Mutations in a minibinder against a HalOD1 output domain

The target is the HalOD1 output domain-containing protein from Halolamina sp.

Target sequence: MPGTRAGIQLSQFEFNERVGRYRAHYDQDEHTTTEAVVAMLSEVMETDPVKIKPLFYSIDPDALNAIFRVRDPGVDTVELTFSHEGYTITVHSHAVIDVVQPHNQVEVNQKATITHTTV

Starting binder: MTEEEAKKLVEKALKLIAKSDAEAEPISEEEALAIPGKDYLLRFRFTDPDNTLYVYTFPDGTYFYEVEDN

Structure prediction before any mutation:
């Protein structure tokens, strides 16, 4: 399903229900990594890209683009994982982006209650 | 990869830290393992045929890296 408000195409868009992971591919020749990440977040969040917090609050977008466009000699793959807007984002050097919404973590009170009852 | 190659990749990875961060300072493995919930800002994984390099950056302005044999 192509077409984001960012104007880029994401392909092979899929959702893995077991781990809550969205995955898609983008065209590195047509789009920067930053553009692809924002478009992917827009699709996952179902939100206009302009309403998403600017990526520079989490990561340097120019450095992000550079590390995935310039291949280091001898390096086979690069993966980067970071958080933005509460989502965990992984970018792969073969032009794949994964997005996982963090599961509700066990709260401190819940952990203490569970520990108390299991003894 | 060689130790020098790994350090160059670490330097490249550290450039992705948002510009408002202080200069990153290294921490030991023991210190890194003590950080609860793996509360990192960035996690990199660089792979070549022989090794995998992991780089972690943290909110307090520190980083840790390690190289594992594949």
């Amino acid at each position: 399903m192509p077409g984001t408000r960012a104007g880029i195409q994401l392909s092979q868009f899929e959702f893995n229900e077991r781990v809550g992971r969205y995955r898609a591919h983008y065209d590195q020749d047509e789009h920067t990594t930053t553009e692809a990440v924002v478009a992917m977040l827009s699709e996952v969040m179902e939100t206009d890209p302009v309403k998403i917090k600017p990526l520079f609050y989490s990561i340097d977008p120019d450095a992000l683009n550079a590390i995935f466009r310039v291949r280091d000699p001898g390096v086979d793959t690069v993966e980067l994982t970071f958080s933005h807007e509460g989502y965990t984002i992984t970018v792969h050097s073969h032009a794949v982006i994964d997005v996982v919404q963090p599961h509700n973590q066990v709260e401190v009170n819940q952990k203490a209650t569970i520990t108390h009852t299991t003894v | 990869m060689t130790e020098e190659e790994a350090k160059k990749l670490v330097e490249k990875a550290l450039k992705l830290i948002a510009k408002s961060d202080a200069e990153a300072e290294p921490i030991s493995e023991e210190e890194a393992l003590a950080i609860p919930g793996k509360d990192y800002l960035l996690r990199f994984r660089f792979t070549d045929p022989d090794n995998t390099l992991y780089v972690y950056t943290f909110p307090d302005g520190t980083y840790f890296y390690e190289v594992e044999d594949n």

All structures and outcomes here are computed predictions of the interface, not measurements.

The first variant changes the binder with p.Lys15Tyr and p.Lys19His. Lys15, in the first helix, grazes target Asp60 and Ala63; loop residue Lys19 has no stable contact. It scores far below the start. Neither new residue engages, the binder shifts, and its Leu16 loses a backbone hydrogen bond to target Asp60. Removing positive charge near that aspartate may contribute. The start remains the working design, which only a higher-scoring variant replaces.

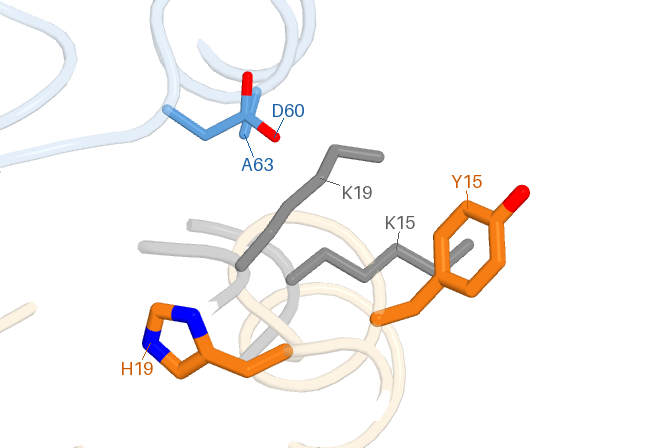
Mutations p.Lys15Tyr and p.Lys19His near target Asp60 and Ala63, with old side chains gray, new ones orange and target residues blue. The close-ups each come from a single predicted structure, whose polar contacts are dashed; some don't hold up in repeat predictions, and the text doesn't count them.

Next come p.Leu16Lys and p.Arg45Lys. Helical Leu16, besides its backbone bond, contacts target Ala63, Leu64 and Ile67. Arg45, on the first strand, has a backbone bond and a salt bridge with target Glu79. Predicted binding is essentially unchanged. Lys16 retains only target Ile67 and Lys45 loses the salt bridge, while binder Phe46 trades target Ile67 for Val75 in an altered pose. The contacts do not explain why these losses cost so little.

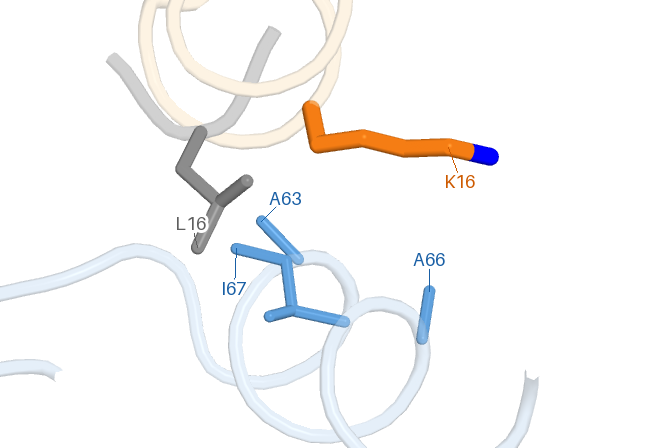
Mutation p.Leu16Lys by target Ala63, Ala66 and Ile67, with the old binder overlaid on the new pose.

Mutations p.Tyr40His and p.Arg45Asp replace a loop tyrosine resting on target Thr81 and the arginine paired with target Glu79. Computed binding goes down. His40 makes no lasting contact, and Asp45 keeps the backbone bond but sets a negative charge beside the glutamate. Repulsion plausibly contributes.

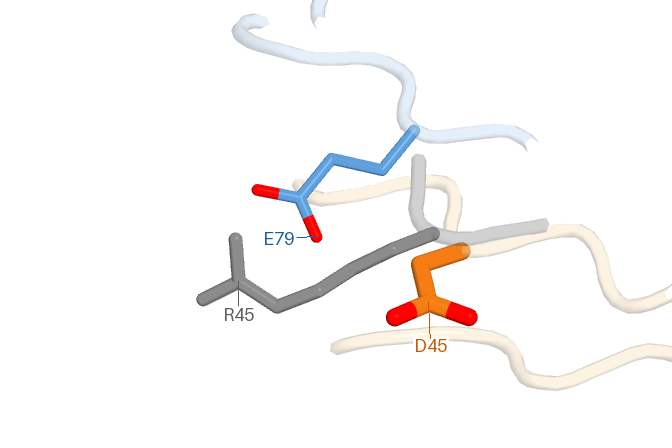
Mutation p.Arg45Asp beside target Glu79.

The following variant combines p.Leu16Ile with p.Asp48His, where the loop aspartate brushes target Gly74, Val75 and Asp76. It is predicted to bind worse. His48 meets target Gly74, but Ile16, though still against target Ala63 and Ile67, loses Leu64 and the Asp60 bond as the binder moves. A side chain branched close to the backbone may fit poorly here.

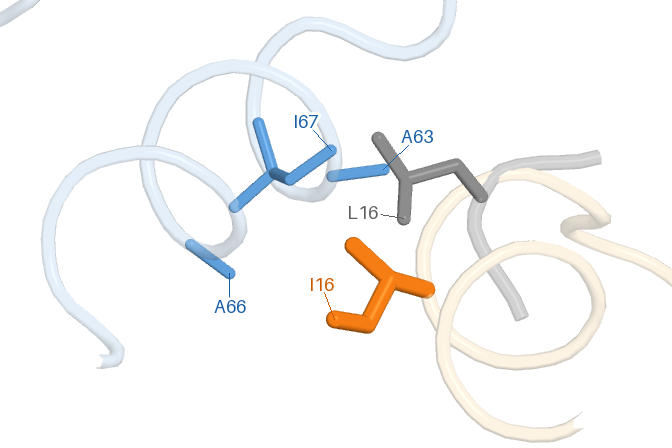
Mutation p.Leu16Ile by target Ala63, Ala66 and Ile67, with the old binder superposed on the new pose.

Leu16 and Asp48 change again in p.Leu16Ala, p.Phe44Ile and p.Asp48Ser; strand residue Phe44 lies against target Ile67 and Leu80. This variant scores above the start and becomes the working design. Ala16 keeps the Asp60 bond and now touches target Ile59, Ile44 keeps target Leu80, and Ser48 makes only slight contact. Binder Lys12 gains a hydrogen bond to the target Val70 backbone. Smaller side chains may let the helix settle closer, though no single mutation can be credited.

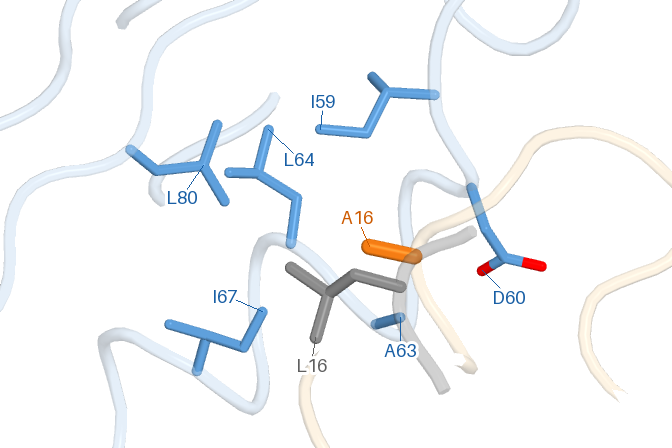
Mutation p.Leu16Ala among target Ile59, Asp60, Ala63, Leu64, Ile67 and Leu80.

In p.Leu9Phe and p.Pro36Val, the helical leucine leans on target Asp72 and the loop proline has no stable partner. Computed binding falls sharply. Val36 stays uninvolved. Phe9 adds target Val75, but binder Lys12 loses target Ile67 and Val70, suggesting that the ring disturbs how the helix sits.

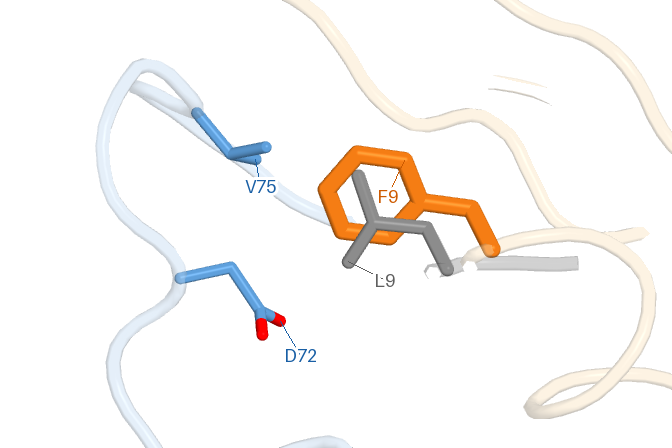
Mutation p.Leu9Phe beside target Asp72 and Val75.

Mutations p.Lys15Val and p.Leu41Phe alter marginal contacts: Lys15 with target Asp60 and Ala63, and strand residue Leu41 with target Thr81, Phe82 and Ser83. The variant scores below the working design. Neither replacement grips, and the repositioned binder loses the Lys12 bond to target Val70. Both variants lacking Lys15 decline, hinting that its charge is useful.

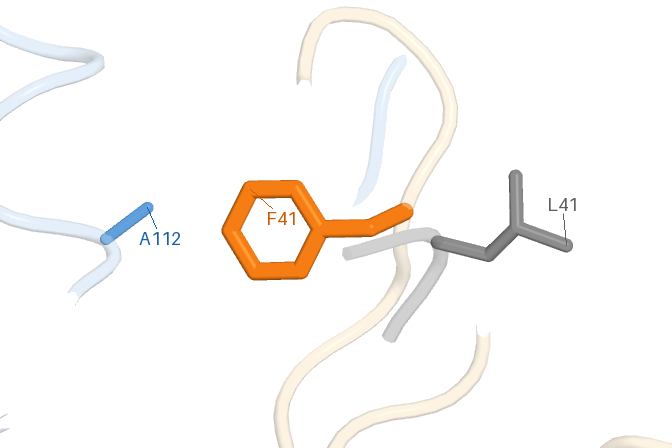
Mutation p.Leu41Phe with target Ala112.

The pair p.Leu9Val and p.Glu68Arg changes the leucine on target Asp72 and a third-strand glutamate without stable contacts. It is predicted to bind much worse. Arg68 finds no partner. Val9 still touches target Asp72, yet binder Lys12 again loses target Ile67 and Val70. Since both larger and smaller residues accompany this loss, leucine's particular shape may matter.

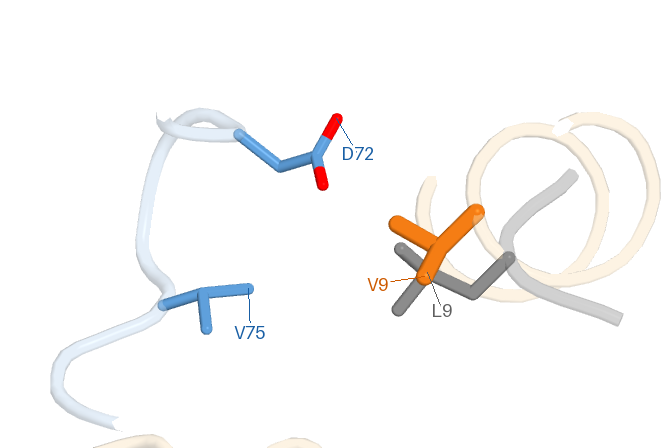
Mutation p.Leu9Val beside target Asp72 and Val75.

Another variant joins p.Leu9His to p.Arg43Lys. In the working design, strand residue Arg43 forms a salt bridge with target Glu79 and a backbone bond with target Thr81. The result scores far lower. Lys43 keeps only the backbone bond. His9 remains on target Asp72, but the same two Lys12 contacts vanish, casting suspicion on position 9.

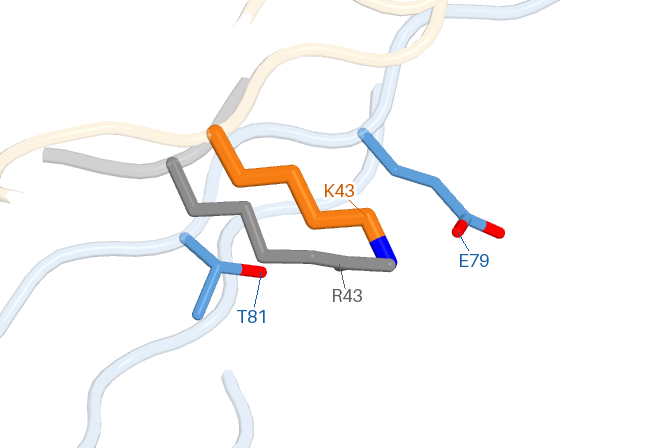
Mutation p.Arg43Lys near target Glu79 and Thr81.

Mutation p.Arg43Lys returns with p.Glu66Lys, at a third-strand position with no lasting target contact. Computed binding goes up, and both are carried forward. Lys43 again keeps the Thr81 bond without the salt bridge, so that bridge appears dispensable and His9 probably caused the previous drop. Lys66 touches nothing stably; added positive charge could suit this acidic site, but the contacts do not explain the gain.

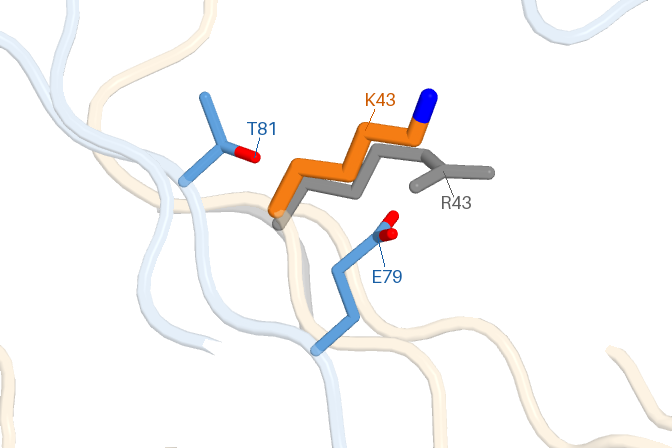
Mutation p.Arg43Lys alongside target Glu79 and Thr81.

Next are p.Glu5Leu, at a helical position without stable contacts, and p.Thr47Ser, whose strand backbone bonds to target Asp76 and Thr77. The variant scores level with the working design and is not kept. Ser47 preserves both bonds, as expected of backbone interactions. Leu5 reaches target Gly74 and binder Lys8 forms a salt bridge with target Asp72, without evident net benefit.

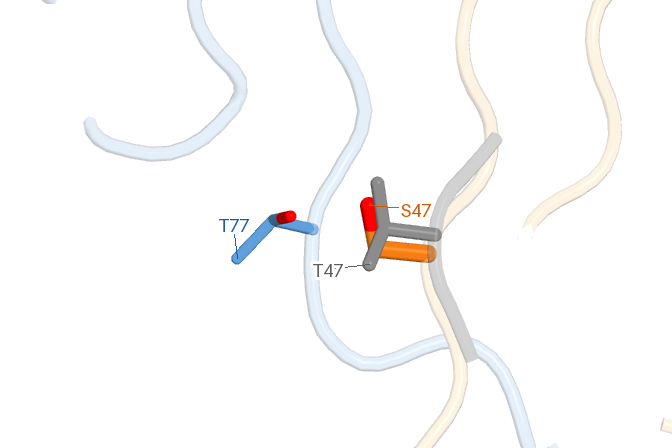
Mutation p.Thr47Ser beside target Thr77.

Mutations p.Ala16Lys and p.Leu33Phe replace the alanine at target Ile59 and Asp60 and a second-helix leucine with no steady partner. Predicted binding worsens. Phe33 makes no stable contact, while Lys16 moves to target Ala66 and Ile67, and binder Lys12 loses target Ile67 and Val70. Lysine was tolerated at 16 earlier, so it may conflict specifically with the arrangement adopted since.

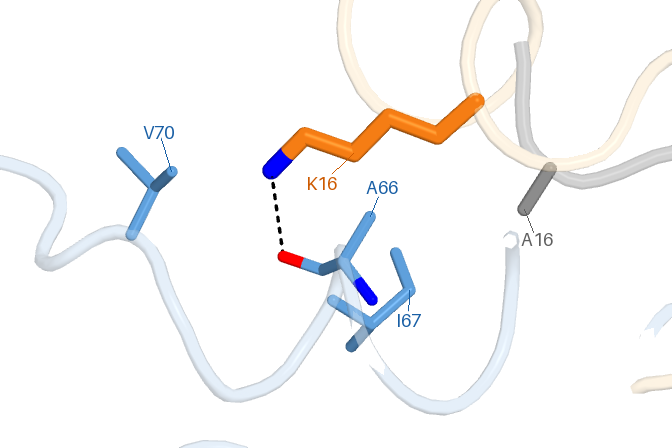
Mutation p.Ala16Lys by target Ala66, Ile67 and Val70, with the old binder overlaid on the new pose.

With p.Glu11Gln and p.Tyr40Ile, a helical glutamate lacking stable contacts and the tyrosine on target Thr81 are replaced. The variant is predicted to bind better and becomes the working design. Ile40 nestles against target Ile114 instead, while Gln11 removes a negative charge without making contact. The new hydrophobic pairing is a plausible cause, though the charge change may share in it.

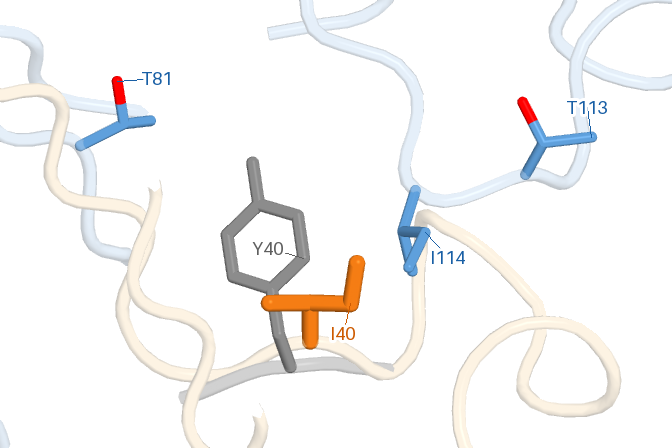
Mutation p.Tyr40Ile near target Thr81, Thr113 and Ile114.

The pair p.Ala13Phe and p.Ala18Trp enlarges a helical alanine grazing target Ile67 and a loop alanine against target Ser58. Computed binding drops steeply. Phe13 presses on target Ile67 and Trp18 finds no partner. In the displaced binder, Lys12 loses target Ile67 and Val70, and Ala16 loses target Ile59. There is probably too little room for this much bulk.

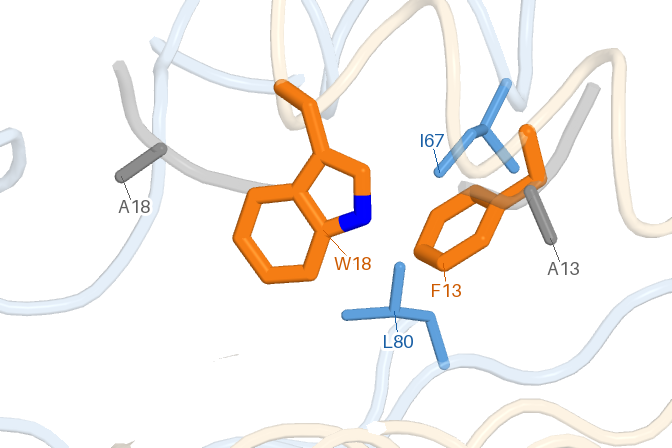
Mutations p.Ala18Trp and p.Ala13Phe with target Ile67 and Leu80, the old binder superposed on the new pose.

Then come p.Lys12Ile, p.Ala18Ser and p.Tyr54Asn. Lys12 lies along target Ile67, bonds to Val70 and forms a salt bridge with Asp72; Ala18 meets target Ser58; second-strand Tyr54 has no stable contact. The variant scores below the working design. Ile12 only skims target Ile67, Ser18 skims target Asp60, and Asn54 stays uninvolved. Isoleucine lacks lysine's reach and charged tip, a likely part of the decline.

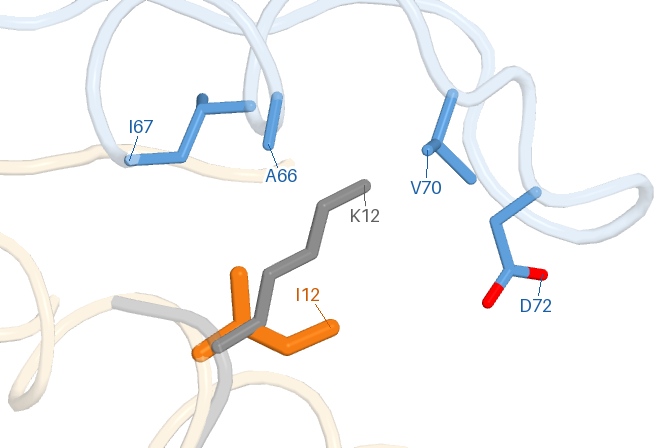
Mutation p.Lys12Ile among target Ala66, Ile67, Val70 and Asp72.

Mutations p.Leu42Ala and p.Ser48Asp affect a strand leucine seated against target Ile59 and Phe82 and the serine brushing target Gly74 and Asp76. Computed binding goes down. Ala42 hardly reaches the target, Asp48 restores a negative charge near target Asp76, and the Lys12 bond to target Val70 disappears. Both lost hydrophobic contact and repulsion could contribute.

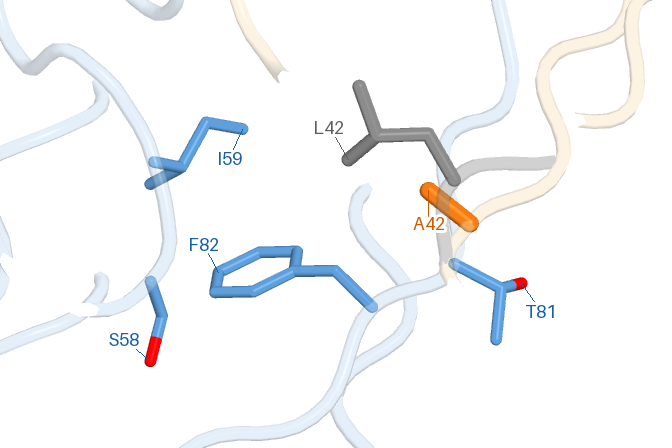
Mutation p.Leu42Ala by target Ser58, Ile59, Thr81 and Phe82.

A further variant carries p.Ala16Ser, p.Leu41Val and p.Lys43Gln. Ala16 engages target Ile59 and Asp60, Leu41 skims the target strand, and Lys43 bonds to target Thr81. It is predicted to bind worse. Val41 remains marginal and Gln43 keeps the backbone bond, but Ser16 exchanges both partners for target Ala63, and binder Leu42 slips from target Phe82 to Leu80. Serine is nearly alanine's size, so smallness alone seems insufficient.

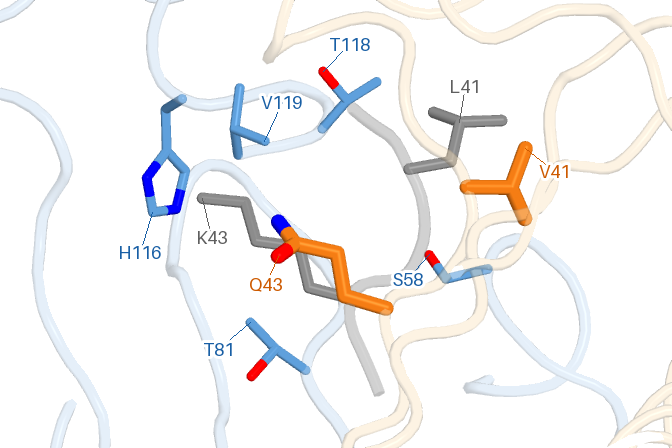
Mutations p.Lys43Gln and p.Leu41Val with target Ser58, Thr81, His116, Thr118 and Val119.

Three strand neighbors change in p.Arg45Glu, p.Phe46Trp and p.Thr47Arg. Arg45 pairs with target Glu79, Phe46 covers target Val75 and Val78, and Thr47 bonds to target Asp76 and Thr77. The variant scores lower. Glu45 brings like charge to target Glu79, Trp46 swaps target Val75 for Arg71, and Arg47 loses the Asp76 bond. Binder Leu9 and Lys12 also leave target Asp72. As with aspartate at 45, repulsion is a reasonable suspect.

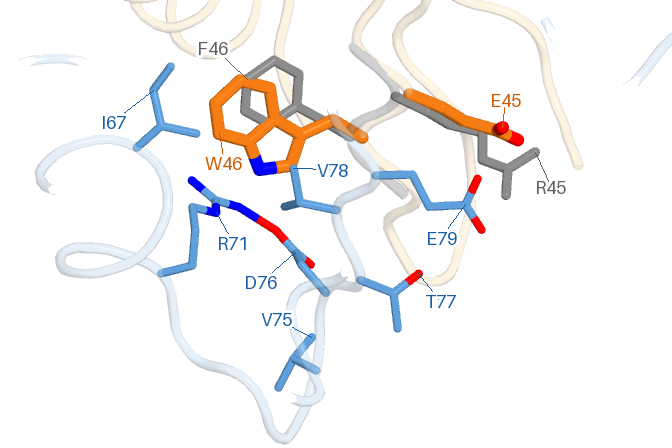
Mutations p.Phe46Trp and p.Arg45Glu with target Ile67, Arg71 and Val75 through Glu79.

Mutations p.Tyr54His and p.Phe64Ile replace aromatics on the second and third strands, neither in steady contact with the target. Predicted binding goes down. His54 gains target Thr117 and Ile64 makes no contact. The contacts leave this unexplained; the aromatics may support the binder's own fold.

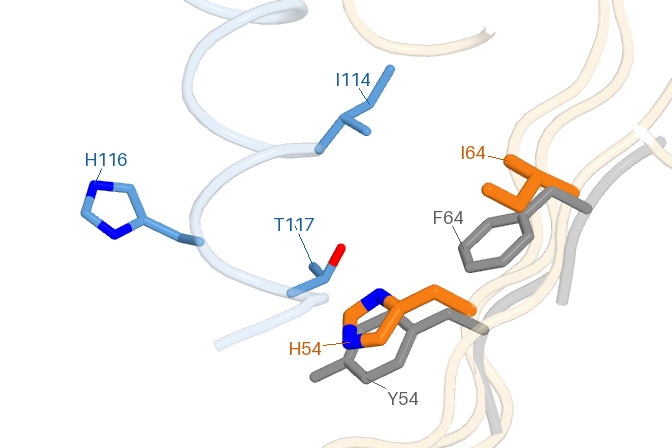
Mutations p.Tyr54His and p.Phe64Ile with target Ile114, His116 and Thr117.

The best design overall carries p.Glu11Gln, p.Leu16Ala, p.Tyr40Ile, p.Arg43Lys, p.Phe44Ile, p.Asp48Ser and p.Glu66Lys. It scores far above the start, with a confidently predicted interface.

Final binder: MTEEEAKKLVQKALKAIAKSDAEAEPISEEEALAIPGKDILLKIRFTSPDNTLYVYTFPDGTYFYKVEDN

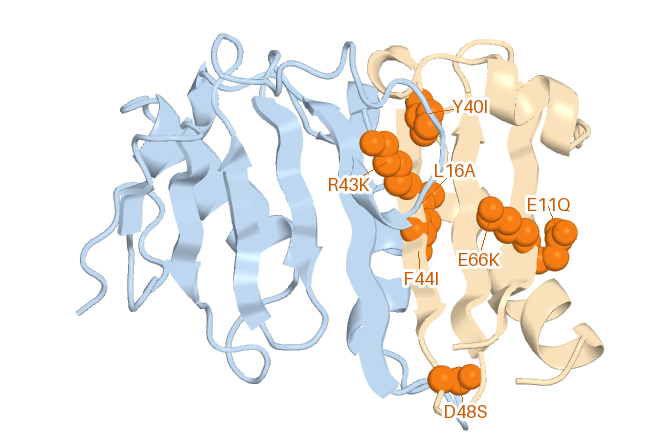
The final complex, with the target pale blue, the binder pale orange and side chains that differ from the start as orange spheres.

The predictions favor a binder strand whose positions 43, 45 and 47 make backbone bonds along target Asp76 to Thr81. Between them, hydrophobic Leu42, Ile44 and Phe46 cover target Ile59, Phe82, Leu80, Val78 and Val75, while binder Leu33, Ile40 and Tyr56 gather around target Ile114. On the binder helix, they favor leucine at 9, lysine at 12 to reach target Ile67, Val70 and Asp72, and alanine at 16 against target Ile59 and Asp60. Lys15 and Tyr54 also appear worth keeping.

They disfavor large aromatics at binder positions 13 and 18, shrinking Leu42, and acidic residues at 45 or 48, near target Glu79 and Asp76. Because mutations came in groups, these preferences are inferences. Across the variants, preserving the fit of helix and strand together appears to matter more than adding isolated contacts.